User: The target is the anti-sigma F factor antagonist from a Clostridiales bacterium: MGIYRVEEAVDLLTDNKRKGDILIVGLSGELDHHHSAEVRDALDRLLDDPSIRHMILNLRHLHFMDSSGIGVFMGRYKTIHKRGGQFSIANINSQLARILEMSGLYRILKVYDTVEQAIDGIRGESE

The starting binder is a nanobody: QVQLVESGGGLVQAGGSLRLSCAASGSIDDILWMGWYRQAPGKQRELVAAIFLNDSIEYGDFVKGRFTISRGNAKNTVYLQMNSLSVEDTAVYYCAALVLYGDENIPRYWGQGTQVTVSS

Predicted starting complex, target first:
């Protein structure tokens, strides 16, 4: 049996939900070059529905990520951007925040403290 | 697999202007941002300006409205219009780009650099 973080690609995707045209997907464990293809494929399968306009990744349980994980995010960002929507991430830890800052990608990726705030950001209801 | 080609550097009098350009070529899926850094002798390389895939722009604090980054008609080209130059702007200016390669690689590329020298 593999360790928790590499056991299955399904274990990396948790809590996917649909709220109208918003897809919310949880990621857990480690997103590195070893897992990136499986996560990419799983996210793309969820995004096959063209009525999905916006995407929120909930990273509350993602403990580690490297540059290949950023590539997975940017690929899905492009898909959502082509649809005119927002790609957002929520619940990032300090390591991921540092990676986004150093890469300069925080200007592109909208980052929120919570999934609820990310939803509010998309809907324009937050004050 | 990506080449950045800079032009437009040179010698200019204080108060003058220069326009730098940079063109990216090679195997490019997307450029996530493209822009300029500079390095004066004995100093760290510092951000001058960047333009991002979503067209947002960031400037280094020292720019103070004097420089303007813009995208060319070809999306793989950027320009830096530098006005009101002073001797403190003397540096090697490097084009830089962050590139998405396939699904998982986001390398940063650098040009060879172009010298900007501002004389009093």

Where do they meet?

Expert: The site is mostly helical. The nanobody's CDR loops cover hydrophobic target residues, including I70, M74, Y77 and L105, and form salt bridges with the target's R40, K78 and R107. Numbering runs sequentially along each chain, with no antibody scheme. Every structure and outcome here is computed, and none rests on a binding measurement.

User: What do the binder mutations N54→G, E104→A and R108→S do together?

Expert: They come out behind the start in the prediction. Originally, N54 in CDR2 hydrogen-bonds to the backbone of target R107, while E104 and R108 in CDR3 bond to target S36 and the M102 backbone, respectively. Shorter side chains may forfeit these bonds, but the variant cannot be placed reliably. The start remains the incumbent, the best design so far.

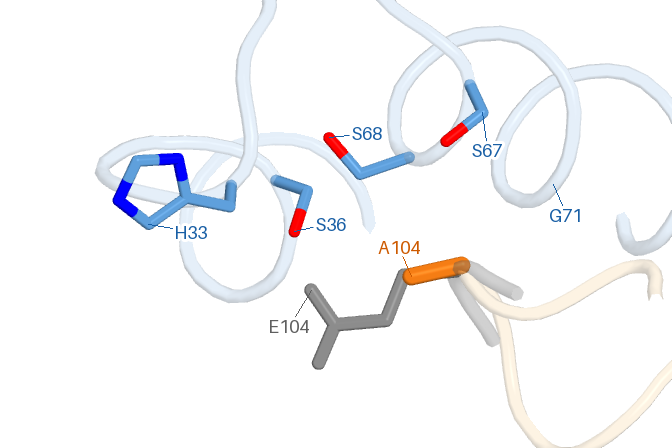
E104→A near target S36 and S68, with the old side chain gray, the new one orange and target residues blue. In every panel, a dashed line is a polar contact in that particular model; some don't hold up in repeat predictions, and the text doesn't count them.

User: What about D29→F and D30→G in CDR1?

Expert: The modelled interaction gets weaker. D29 only grazes target K78, but D30 lies against it and forms a salt bridge. Losing that charge pair is a plausible cause, though the new pose is uncertain and neither mutation is isolated.

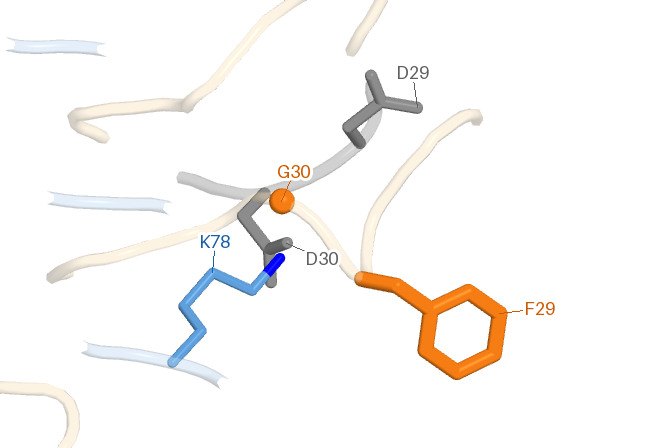
D29→F and D30→G beside target K78.

User: And F52→Y in CDR2?

Expert: Predicted affinity is about unchanged, so the incumbent stays. Either ring rests against target R107 and I108, and the added hydroxyl finds no evident partner.

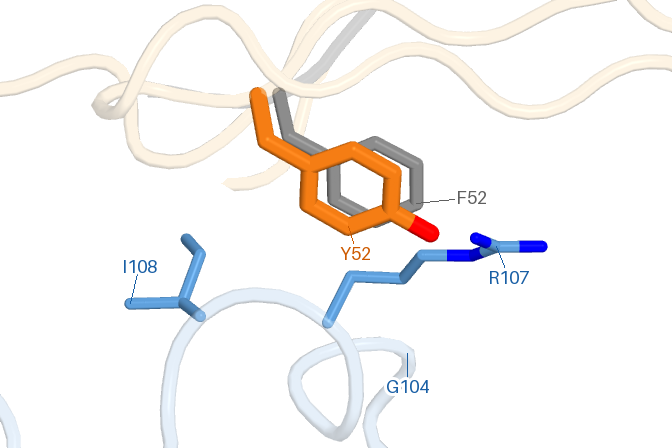
F52→Y with target G104, R107 and I108.

User: How do L53→M, L98→Q and I106→H fare?

Expert: This step is expected to reduce affinity. L53 in CDR2 meets target Y77, while L98 and I106 in CDR3 meet target L105 and I70. Polar replacements may suit that greasy surface poorly, but there is no dependable pose to confirm it.

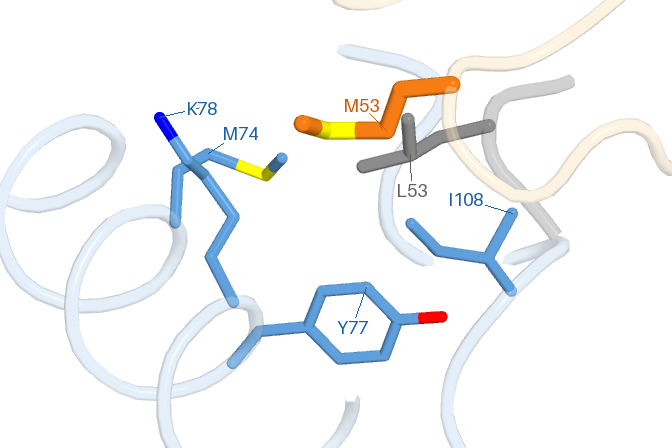
L53→M near target M74, Y77 and K78.

User: What happens with S56→D and E104→A?

Expert: The prediction stays roughly level, and neither is kept. Position 56 in CDR2 just brushes target R107 either way. A104 still touches target S68 but loses the S36 hydrogen bond, and binder R108 loses its bond to target M102. Neither bond seems indispensable here.

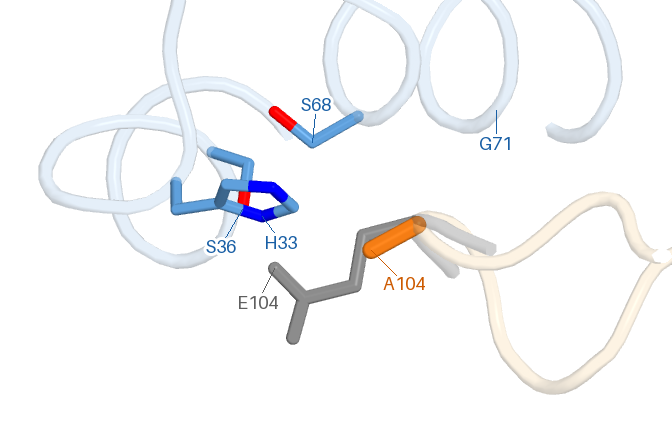
E104→A with target H33, S36 and S68.

User: And R108→Q alone?

Expert: It comes out behind in the prediction. Arginine bonds to the backbone of target M102, whereas the glutamine variant has no trustworthy placement. Since the previous step loses that bond without evident cost, arginine's reach or charge may also matter.

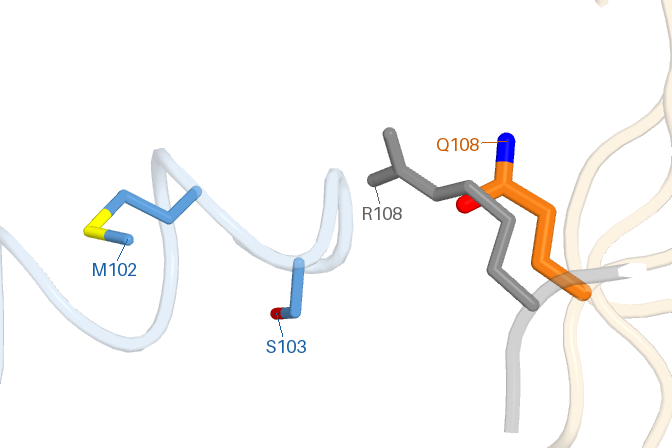
R108→Q beside target M102 and S103.

User: What about D103→N with R108→K?

Expert: Affinity is expected to fall. D103 in CDR3 forms a salt bridge with target R40 and a backbone hydrogen bond with V72. Asparagine removes its charge, while lysine at 108 stays positive but lacks arginine's branched hydrogen-bonding tip. The new contacts are unresolved, and either mutation could be responsible.

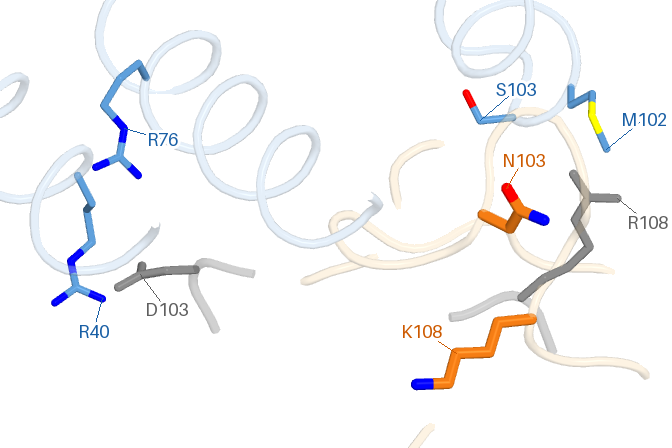
D103→N and R108→K laid onto the earlier design's pose, near target R40 and M102.

User: How about D30→Y and N54→V?

Expert: The pair weakens the modelled interaction. Tyrosine cannot reproduce D30's salt bridge with target K78, and valine's side chain cannot hydrogen-bond to the target's R107 backbone. These are only possible causes, because the variant's position is unclear.

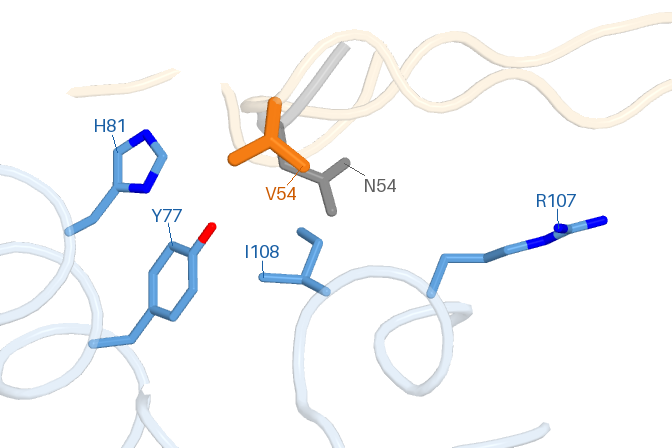
N54→V laid onto the earlier design's pose, near target R107 and I108.

User: What do E104→R and I106→V do?

Expert: They come out ahead in the prediction and give a new incumbent. The smaller V106 keeps the contact with target I70. R104 gives up glutamate's contacts with target S36 and S68 and sits near the like-charged R40, which would normally be unfavorable. The contacts do not explain this gain.

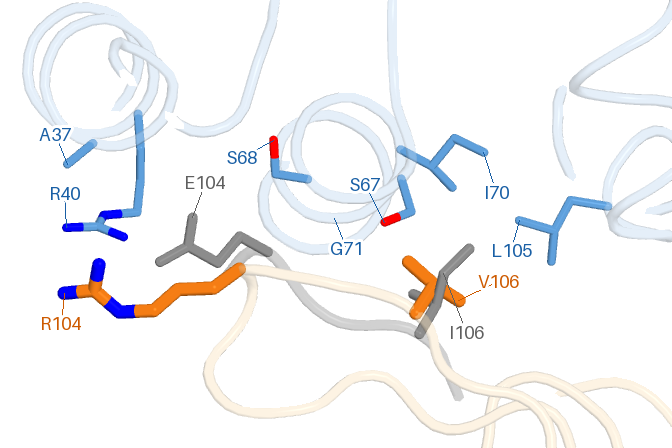
E104→R and I106→V with target R40, S68 and I70.

User: On that background, what about F52→Y, N105→Y and P107→S?

Expert: The modelled interaction gets stronger, and all three carry forward. Their own contacts change little: Y52 stays against target R107 and I108, Y105 skims target S67, S68 and now G71, and position 107 still has no persistent partner.

Elsewhere in CDR3, L98 gains contact with target S103, V106 gains a backbone hydrogen bond with target S67, and D103 trades a salt bridge with target R76 for one with K78. Since F52→Y alone is neutral in the starting design, the CDR3 mutations may help by reshaping the loop.

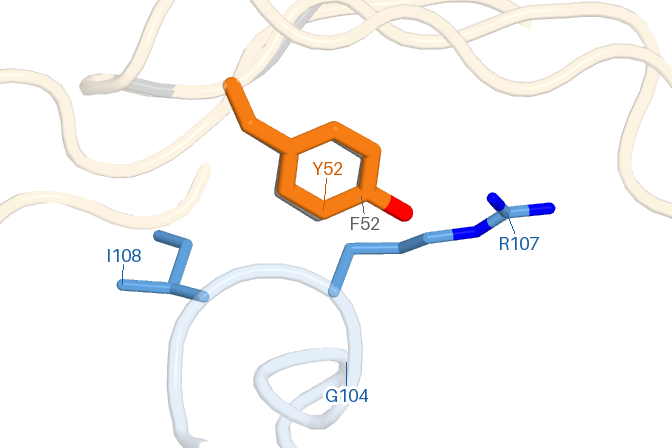
F52→Y beside target G104, R107 and I108.

User: What follows from D103→A and V106→Q?

Expert: They are expected to reduce affinity sharply. D103 touches target G75 and pairs with K78, while V106 nestles against target S67 and I70. Removing the charge and putting a longer, polar side chain at 106 could unseat the loop, though no reliable pose emerges.

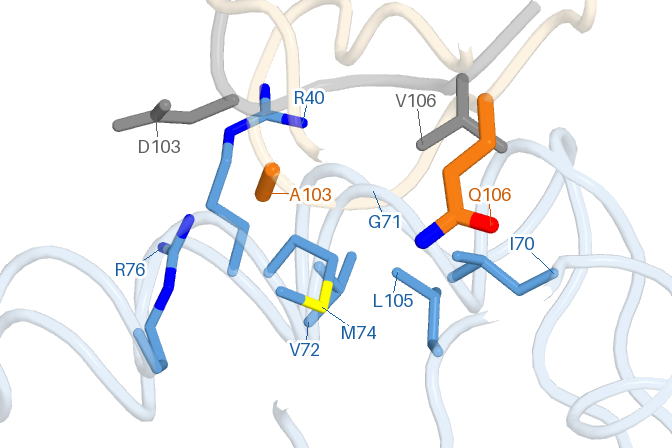
D103→A and V106→Q laid onto the earlier design's pose, near target I70, V72 and R76.

User: And W33→N with Y105→N?

Expert: This variant falls far behind in the prediction, with no clear placement. W33 in CDR1 hydrogen-bonds to the backbone of target S103 and lies against G104, whereas Y105 makes only glancing contacts. Losing tryptophan looks costly, but reverting 105 could also disturb CDR3.

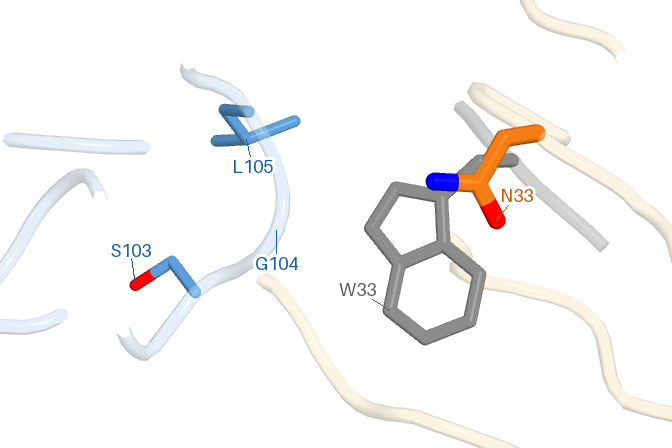
W33→N with target S103, G104 and L105.

User: What does L53→Y do?

Expert: It is expected to enhance affinity and joins the incumbent. Leucine contacts target Y77, while tyrosine also reaches K78 and H81. The broader ring probably covers this helix face better, even though binder L98 loses its contact with target S103.

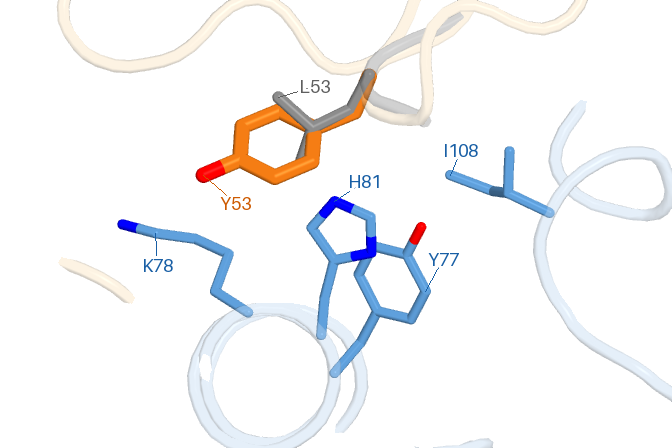
L53→Y with target Y77, K78 and H81.

User: How do Y53→L and N54→I compare with that?

Expert: The modelled interaction becomes much weaker. L53 holds no lasting target contact, position 54 shifts from target I108 to H81, and binder D30 no longer lies against target K78. Losing the ring's coverage probably contributes, although isoleucine may add to the cost.

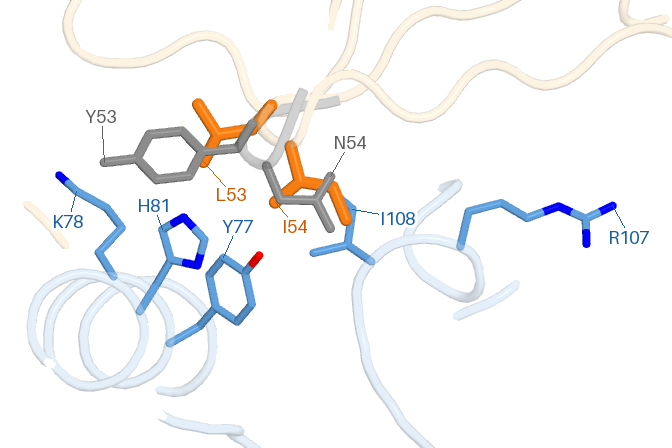
Y53→L and N54→I near target Y77, H81 and I108.

User: What about Y53→W and L98→N?

Expert: They come out behind in the prediction. W53 keeps tyrosine's partners and adds target M74, while N98 exchanges hydrophobic contact with target L105 for a hydrogen bond to the S103 backbone. Binder L32, Y52 and N54 gain contacts, but D30, L100 and D103 lose packing against target K78, G71 and G75, respectively. The gains apparently fail to offset the losses, and neither mutation can be blamed alone.

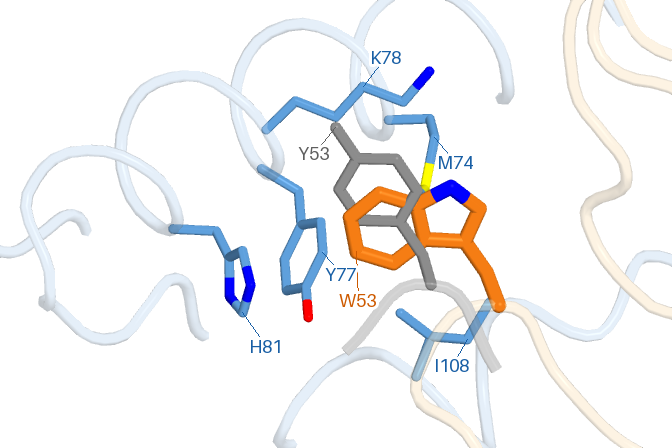
Y53→W with target M74, Y77, K78 and H81.

User: And S56→W, L100→S and R104→W?

Expert: A large drop in affinity is expected. In the incumbent, L100 in CDR3 fits against target G71, M74 and K78, R104 lies along target R40, and S56 is peripheral. Serine may leave a gap and the tryptophans may crowd the interface, but the variant's geometry is uncertain.

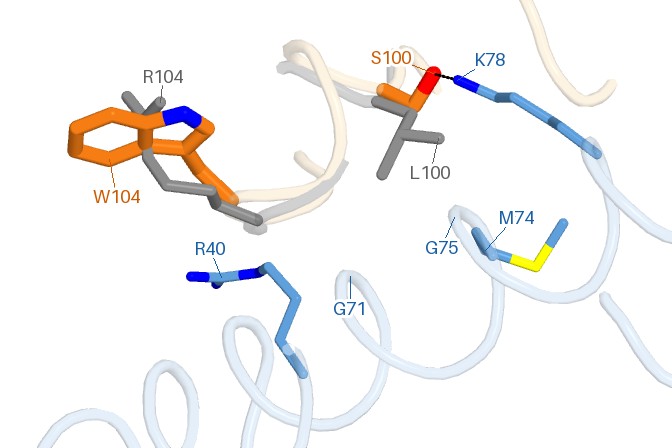
L100→S and R104→W near target R40, M74 and K78.

User: What happens with Y53→L, R104→T and R108→S?

Expert: The prediction puts them far behind the incumbent. L53 retains only target Y77, T104 still touches target R40, and S108 loses the bond to target M102. Binder V106 also loses its packing and backbone bond with target S67. This fits the single-mutation evidence for Y53 and R108, leaving threonine's share unknown.

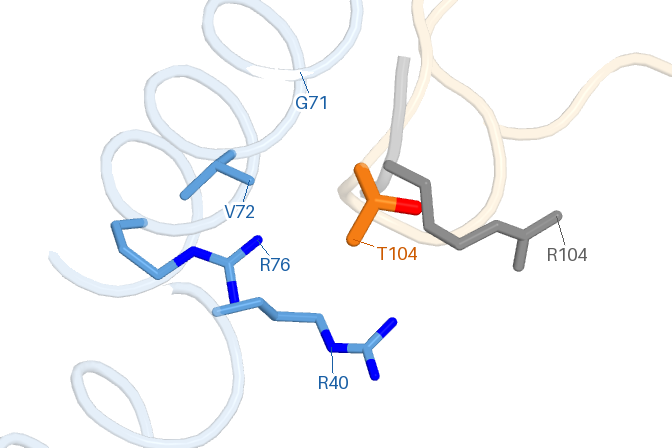
R104→T with target R40, V72 and R76.

User: Which design is best overall?

Expert: The incumbent carrying F52→Y, L53→Y, E104→R, N105→Y, I106→V and P107→S comes out far ahead of the start in the prediction, with moderate confidence in its modelled interface. Its sequence is: QVQLVESGGGLVQAGGSLRLSCAASGSIDDILWMGWYRQAPGKQRELVAAIYYNDSIEYGDFVKGRFTISRGNAKNTVYLQMNSLSVEDTAVYYCAALVLYGDRYVSRYWGQGTQVTVSS

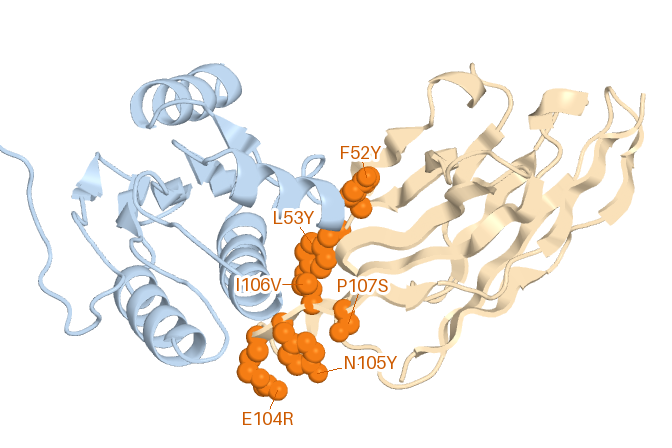
The final complex, with the target pale blue, the binder pale orange and side chains that differ from the start as orange spheres.

User: What does this target want from a binder?

Expert: The predictions favor a hydrophobic center, with binder L32, L98, L100 and V106 covering target I70, M74 and L105. Aromatic side chains flank it: W33 by target S103 and G104, phenylalanine or tyrosine at 52 against target R107 and I108, and Y53 across target Y77, K78 and H81. Binder D30 and D103 offer negative charge to target K78, while R108 reaches the target's M102 backbone.

Tyrosine at 53 and arginine at 108 have the clearest support, since single mutations test them. The favored CDR3 stretch of R104, Y105, V106 and S107 rests on combined steps, and may act through loop shape.

With the same caution about combined steps, the predictions argue against neutralizing D30 or D103, putting polar side chains at 98, 100 or 106, or giving up the ring at 33. They also disfavor returning 53 to leucine or shortening R108.